The binder covers a mostly helical surface of holo-[acyl-carrier-protein] synthase from Eubacteriales, where exposed hydrophobic side chains lie among arginines, lysines and asparagines. It is a 64-residue minibinder that meets this surface mainly through its first two helices.

Target sequence: MIGVDMVEIERIKKLIEKNERFIERNFSEKERILFREKANPLQSISANFAGKEAVSKVFGTGIRGFNLNDISIERDDLGKPIVVLYNGALEQARRQRIQRVELSLSHTSEHAIAFAIAIFETT

Starting binder sequence: QNGDDAFVWMAVTNARQAIEDGDREFGDAIIEFIEEELSHNPELTRRQRRRLRRALDALRRAQQ

Co-folded model of the target and the binder:
Amino acid sequence: MIGVDMVEIERIKKLIEKNERFIERNFSEKERILFREKANPLQSISANFAGKEAVSKVFGTGIRGFNLNDISIERDDLGKPIVVLYNGALEQARRQRIQRVELSLSHTSEHAIAFAIAIFETT
Amino acid sequence: QNGDDAFVWMAVTNARQAIEDGDREFGDAIIEFIEEELSHNPELTRRQRRRLRRALDALRRAQQ
């Protein structure tokens, strides 16, 4: 199952400016640590936001029974995105026998882009 | 392809969170976002509009 999403970075910027709780409510603690380490985190925030939608599309059921911060998009030692699932998102992956989700993130000056693919359990 | 699905997802889930937690300041921010989208975003589909309207109505009821 494949998910693709794209978001305008300017829309994310406006959300941050108008809603001081946006980051706290929609991103995991590990994601928030990632953002605090950057002088200008806007691209990373936008990419992770697009990533959450892309991952949710992999489930194929739409957005039900979990929150945006239940899909945590973290980085490994080489900077590669890693998808970590919690709560309702984890339960959904288990029901569909998804072992893990691979994620690719990119951006232009105006958009953040995410591509996600499910890796299923072998049986 | 409509890039609004993520923002609709955010608005709907954040509205539920604000209601559950009784967080009026957060709820007010989500109300404002939904109102702006419904008034000024011509790209929203009928389904997206319906989901946003339902979330808005639920927030308003909880904060009344």
């Amino acid at each position: 199952m494949i998910g693709v999403d794209m978001v305008e970075i300017e829309r994310i910027k406006k959300l941050i400016e108008k809603n001081e709780r946006f980051i706290e409510r929609n991103f995991s603690e590990k994601e928030r640590i990632l953002f605090r380490e950057k002088a200008n985190p806007l691209q990373s925030i936008s990419a992770n936001f697009a990533g959450k939608e892309a991952v949710s599309k992999v489930f194929g059921t739409g957005i039900r029974g979990f929150n945006l911060n239940d899909i945590s998009i973290e980085r490994d030692d080489l900077g590669k995105p890693i998808v970590v699932l919690y709560n309702g998102a984890l339960e959904q992956a288990r029901r569909q026998r998804i072992q893990r989700v691979e994620l690719s993130l990119s951006h232009t000056s105006e958009h953040a882009i995410a591509f996600a693919i499910a890796i299923f359990e072998t049986t | 392809q409509n890039g609004d699905d993520a923002f609709v997802w955010m608005a709907v889930t954040n509205a539920r969170q604000a209601i559950e937690d009784g967080d009026r300041e957060f709820g007010d921010a989500i109300i404002e976002f939904i109102e702006e989208e419904l008034s000024h975003n011509p790209e929203l589909t009928r389904r997206q509009r319906r989901r946003l309207r339902r979330a808005l109505d639920a927030l308003r009821r909880a904060q009344q």

All structures and changes in binding described here are computational predictions, and none has been measured. Each round introduces mutations into the parent, the best binder up to that point.

## Round 1: D23T/R51Y

Binder D23, in the loop after helix 1, forms salt bridges with target R21 and R25, while binder R51 in helix 3 only grazes target I63. Relative to the parent, D23T/R51Y seems to strongly disfavor complex formation. The variant cannot be placed reliably on the target. Losing a carboxylate beside the arginines is a plausible cause, although R51Y may contribute.

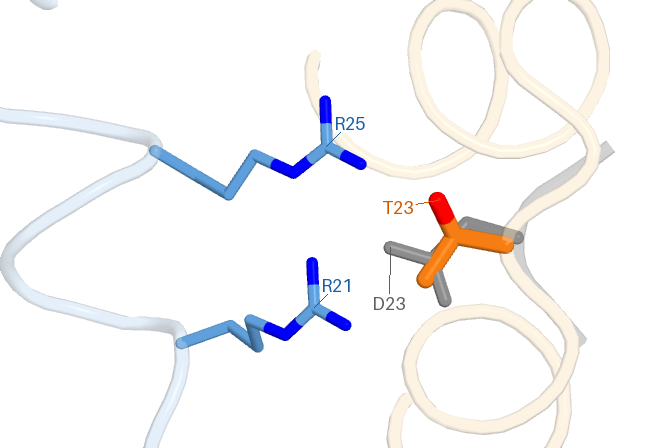
D23T near target R21 and R25, with the variant overlaid on the parent's pose; in close-ups, old side chains are gray, new ones orange and target residues blue. In every panel, a dashed line is a polar contact in that particular model; the text follows the consensus of the predictions, so the two can differ.

## Round 2: N14F/E37D

Binder N14 in helix 1 hydrogen-bonds to target N26, and binder E37 in helix 2 pairs with target R11. Per the model, N14F/E37D probably impairs recognition of the target severely. No dependable binding geometry emerges. Phenylalanine cannot replace the amide's hydrogen bond, and the shorter aspartate may struggle to reach R11, so either could be responsible.

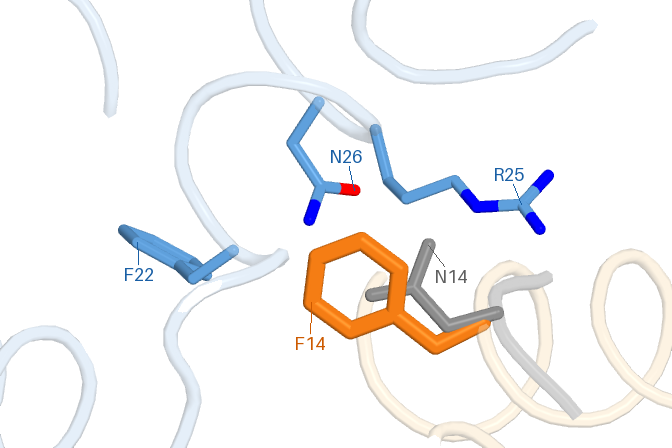
N14F overlaid on the parent's pose, with target F22, R25 and N26.

## Round 3: D4N/F26Y

Binder D4, at the start of helix 1, makes a salt bridge with target R11. Binder F26 in helix 2 rests against target N19, R21 and R25. For the D4N/F26Y variant, the predicted strength of binding grows, and it becomes the parent.

N4 holds target R11 through a hydrogen bond, and Y26 keeps the old ring's neighbors. Binder Q1 and Q17 gain hydrogen bonds to target K57 and N67, respectively. A hydroxyl may suit the polar surroundings of position 26, but the two mutations' contributions cannot be separated.

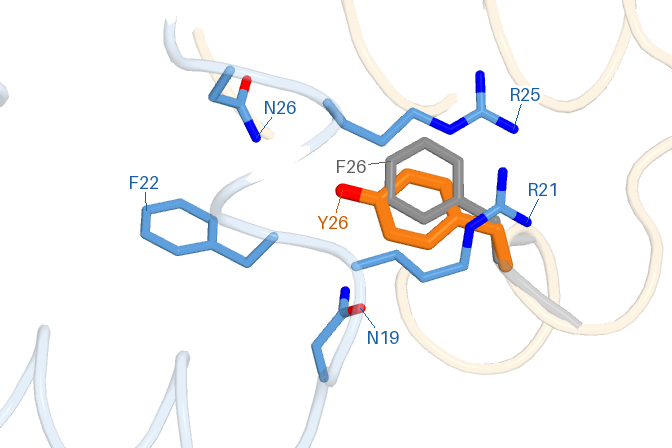
F26Y with target N19, R21, F22, R25 and N26.

## Round 4: M10A/E32R

Binder M10 in helix 1 sits among target L15, F22, F49 and L68, whereas binder E32 in helix 2 just brushes target K18. The predicted consequence of M10A/E32R is weakened binding.

A10 stays near F22, F49 and L68 but loses L15, and R32 finds no lasting partner. Binder W9, T13 and R16 pick up contacts with target I71, L68 and the F66 backbone, evidently without compensating. Alanine probably underfills the hydrophobic patch, and a positive charge near K18 may add to the cost.

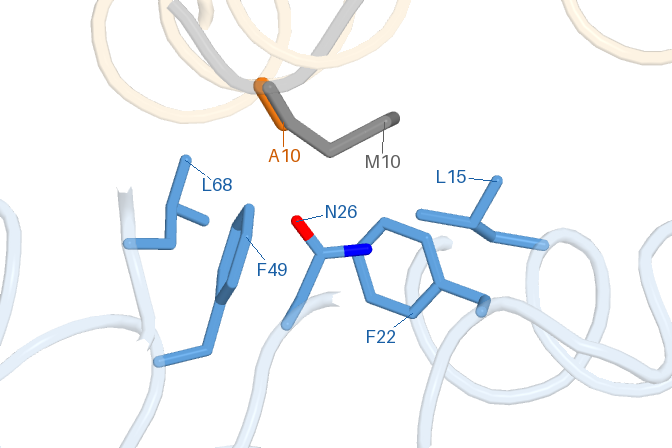
M10A with target L15, F22, N26, F49 and L68.

## Round 5: A6L/T13F

Both positions lie in helix 1: binder A6 fits against target F49 and E53, and binder T13 lightly contacts target F66, N67 and L68. Relative to the parent, A6L/T13F seems to disfavor complex formation by a wide margin.

L6 retains the alanine's partners and adds a backbone hydrogen bond to E53. F13 leans on N67 and L68, while binder Q17 loses its hydrogen bond to N67. Extra bulk at either site may keep the helix from seating well.

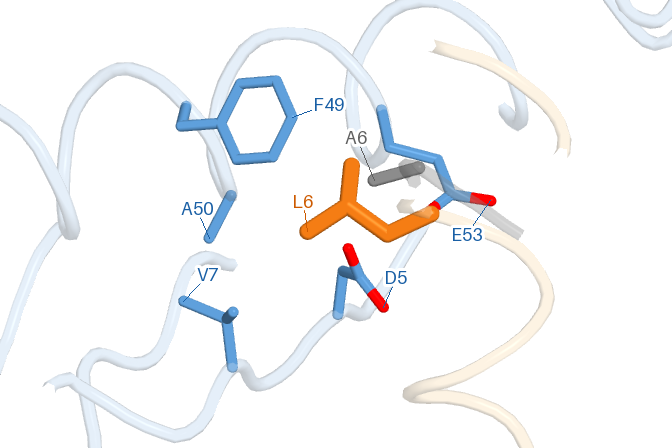
A6L with target D5, V7, F49, A50 and E53.

## Round 6: Q1W/D5K

The binder's N-terminal Q1 lies against target K57 and hydrogen-bonds to it. Binder D5 in helix 1 sits near the like-charged target E53. Per the model, Q1W/D5K probably leaves recognition of the target intact, and the parent is retained.

W1 instead hydrogen-bonds to target D5 and contacts target M6, while K5 only skims target E53 and K57. The charge reversal yields no salt bridge, and gains and losses at this edge may simply cancel.

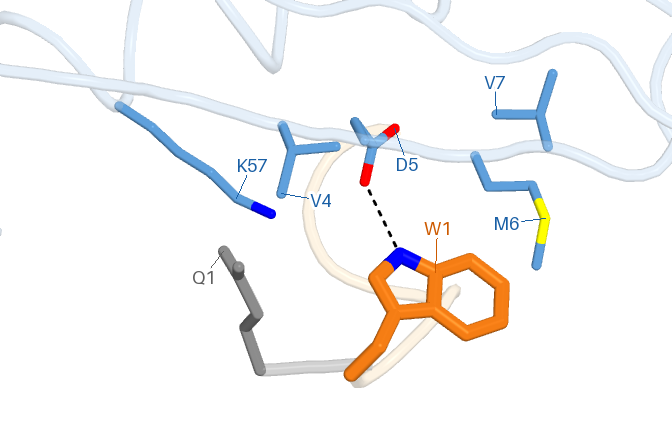
Q1W with target V4, D5, M6, V7 and K57.

## Round 7: Q17Y/Y26F

Binder Q17 in helix 1 hydrogen-bonds to target N67, and binder Y26 covers target N19, R21 and R25. For the Q17Y/Y26F variant, the predicted strength of binding shrinks sharply.

Y17 lies against R25 and N67 without the hydrogen bond, and F26 loses touch with N19. The result is consistent with a preference for tyrosine at 26, as in round 3, but replacing the glutamine could equally explain it.

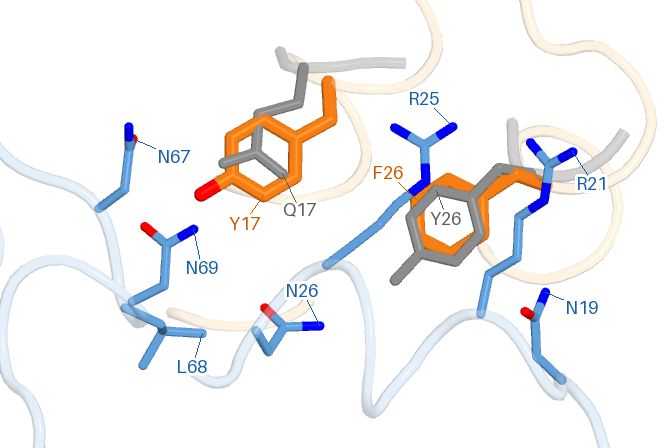
Y26F and Q17Y with target N19, R21, R25, N26, N67, L68 and N69.

## Round 8: N2E/N14T

Binder N2, in the N-terminal loop, makes marginal contact with target D5, and binder N14 supplies the hydrogen bond to target N26. The predicted consequence of N2E/N14T is greatly weakened binding. The model cannot settle on an arrangement for the complex. Threonine is polar but shorter and β-branched, so it may fail to reach N26, and E2 could be repelled by target D5.

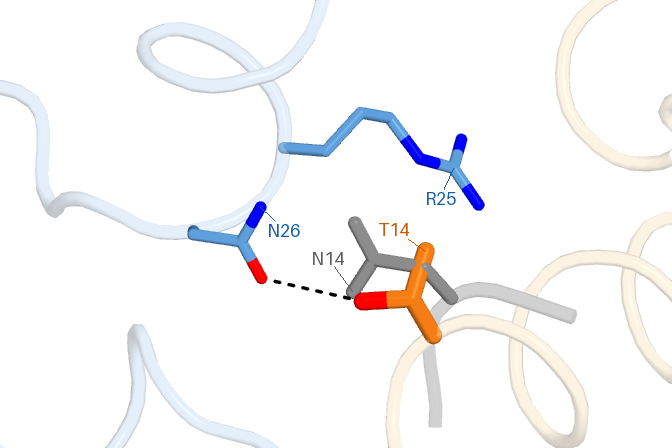
N14T with target R25 and N26.

## Round 9: Q1M/T13S

Binder Q1 contacts target K57, and binder T13 sits loosely beside target F66, N67 and L68. Relative to the parent, Q1M/T13S seems to favor complex formation, and both mutations are carried forward.

M1 only brushes target M6, but S13 hydrogen-bonds to N67. Binder D5 now lies against target E53 and K57, though also near the like-charged target D5. Dropping the threonine methyl may let the hydroxyl approach N67, which fits the poor result with phenylalanine here. A contribution from M1 remains possible.

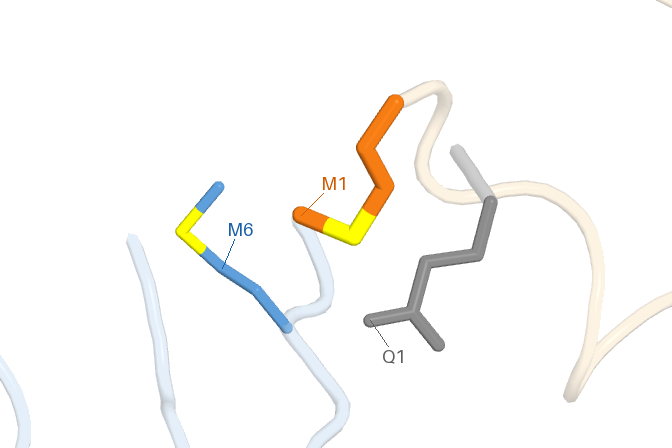
Q1M with target M6, the old binder overlaid on the new pose.

## Round 10: N14L/A29T

Binder N14 is hydrogen-bonded to target N26, and binder A29 in helix 2 makes slight contact with target N19. Per the model, N14L/A29T probably impairs recognition of the target substantially.

The binder shifts, with L14 settling against target L15, F22 and F49. T29 contacts target K18 and hydrogen-bonds to N19. Binder W9 gains contacts with target E53, K57 and G62, but binder N4 lets go of target R11. Leucine may draw the helix toward the hydrophobic patch at the expense of its polar anchors.

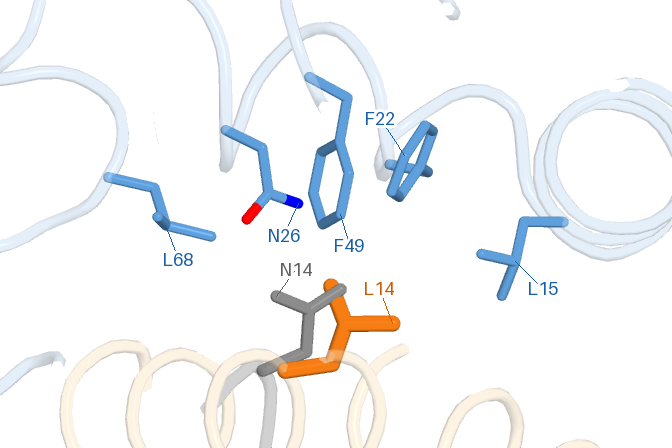
N14L with target L15, F22, N26, F49 and L68, the old binder overlaid on the new pose.

## Round 11: D5S/R16M

Binder D5 forms a salt bridge with target K57, despite the nearby target acids D5 and E53. Binder R16 in helix 1 hydrogen-bonds to target N67. For the D5S/R16M variant, the predicted strength of binding shrinks markedly.

Neither new side chain keeps a stable contact, and binder W9 loses target E53 and R64. Because lysine at position 5 is tolerated in round 6, the lost R16 hydrogen bond is a reasonable suspect, although that earlier round has a different parent.

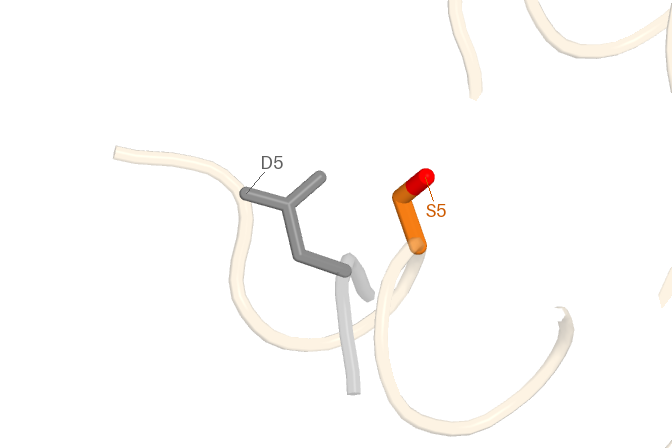
D5S, the old binder overlaid on the new pose, with no target residue close enough to be drawn.

## Round 12: D5R/F7E

Binder D5 pairs with target K57, and binder F7 in helix 1 nestles among target V7, R11, I12, L15 and F49. The predicted consequence of D5R/F7E is much weaker binding.

R5 has no persistent partner. E7 keeps V7 and R11 and hydrogen-bonds to the backbone of target E8, but sits near that residue's negative charge and abandons I12, L15 and F49. The binder moves, separating its A6 from target F49 and E53 and its W9 from target K52. Putting a carboxylate into a largely hydrophobic site is probably the main cost.

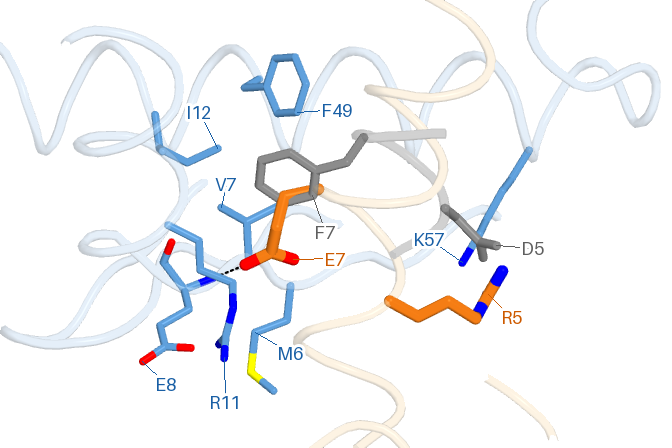
F7E and D5R with target M6, V7, E8, R11, I12, F49 and K57.

## Round 13: A6K/A29N

Binder A6 abuts target F49 and E53, and binder A29 grazes target N19. Relative to the parent, A6K/A29N seems to strongly disfavor complex formation.

K6 makes salt bridges with target D5 and E53 and hydrogen-bonds to the target M6 backbone, while N29 only skims target K18 and N19. Binder D5 pulls away from target E53 and K57. The attractive new contacts do not explain the outcome. Together with A6L, however, it suggests that position 6 has little room to spare.

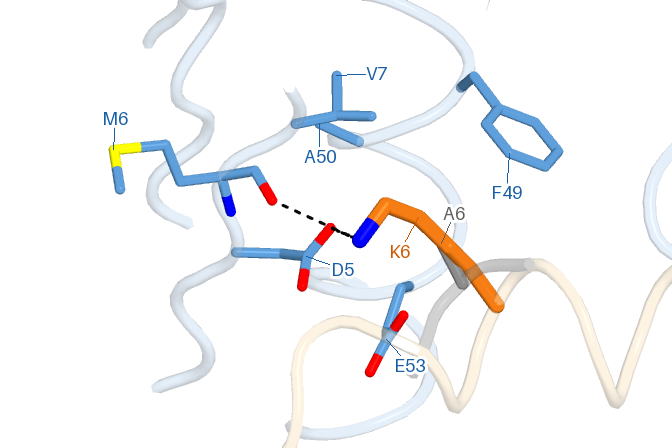
A6K with target D5, M6, V7, F49, A50 and E53.

## Round 14: M1Y/N14D

Binder M1 lightly touches target M6, and binder N14 hydrogen-bonds to target N26. Per the model, M1Y/N14D probably impairs recognition of the target considerably.

Y1 lies along target D5 and M6, hydrogen-bonding to the latter's backbone, and binder D5 again loses target E53 and K57. D14 keeps the bond to N26, so that bond alone appears insufficient. A charge next to the hydrophobic patch may be costly, though M1Y could share responsibility.

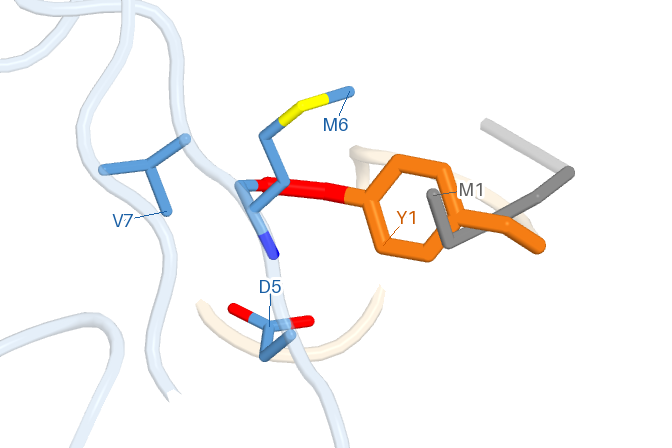
M1Y with target D5, M6 and V7.

## Round 15: D21E/A29F

Binder D21, at the end of helix 1, forms a salt bridge with target R25, and binder A29 has only its slight contact with target N19. For the D21E/A29F variant, the predicted strength of binding grows, making it the new parent.

E21 preserves the salt bridge, and F29 spreads across target L15, K18, N19 and F22. Binder Y26 now reaches F22, and binder E25 gains a hydrogen bond to N19 and a salt bridge with target R21. The ring likely buries hydrophobic surface that alanine, threonine and asparagine leave uncovered, although D21E may also help.

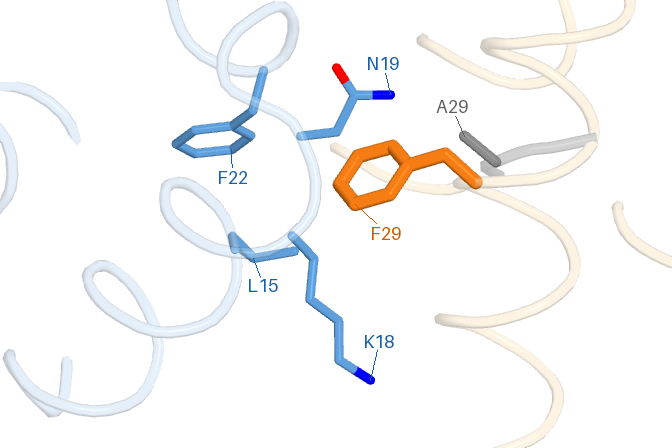
A29F with target L15, K18, N19 and F22.

## Round 16: M1F/W9T

In this parent, binder M1 rests on target V4 and D5. Binder W9 in helix 1 spans target K52, E53, S56, R64, F66 and L68. The predicted consequence of M1F/W9T is preserved binding, and the parent is retained.

F1 makes no lasting contact. T9 hydrogen-bonds to E53 and touches target I63, while binder S13 loses its hydrogen bond to target N67. The new polar contact may partly offset the missing indole, but the contacts do not fully explain this tolerance.

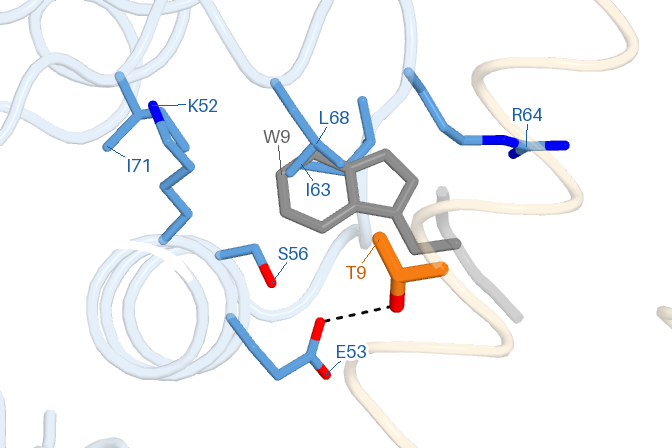
W9T with target K52, E53, S56, I63, R64, L68 and I71.

## The resulting design

The best design is that of round 15, which carries Q1M/D4N/T13S/D21E/F26Y/A29F. Its interface is modelled with confidence, and it is predicted to bind far better than the starting binder.

Final binder sequence: MNGNDAFVWMAVSNARQAIEEGDREYGDFIIEFIEEELSHNPELTRRQRRRLRRALDALRRAQQ

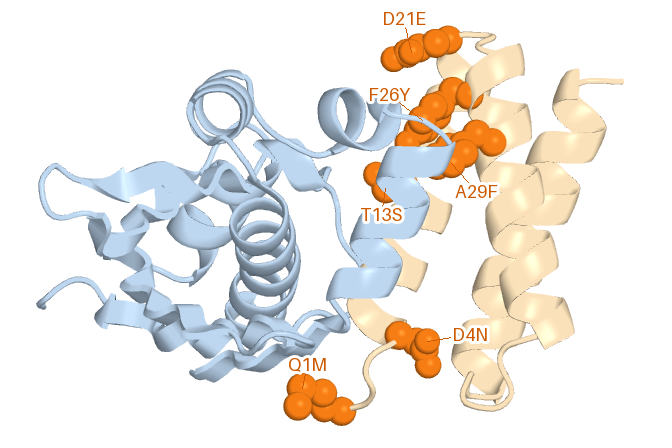
The final complex, with the target in pale blue, the binder in pale orange and side chains that differ from the start as orange spheres.

Because every round changes two residues, preferences at single positions remain inferences. The predictions favor a hydrophobic center, with binder F7, M10, F29 and F33 surrounding target L15 and together covering target I12, F22, F49 and L68. They also favor small residues at binder positions 6 and 13, alanine against target F49 and serine beside target N67.

Around that center, the favored designs keep neutral N14 opposite target N26, R16 and Q17 toward target N67, and N4 and E37 toward target R11. Target R21 and R25 are met by the binder's acidic E21, D23 and E25 and by the ring of Y26. Binder position 1 appears fairly permissive, and W9 may be replaceable despite its broad contact.

The predictions argue against replacing N14, placing a charge at 7, trimming M10, enlarging 6 or 13, putting a small polar residue at 29, or giving up the polar contacts of 16, 17 and 23. Added contacts are a poor guide on this surface when they come at the expense of existing anchors.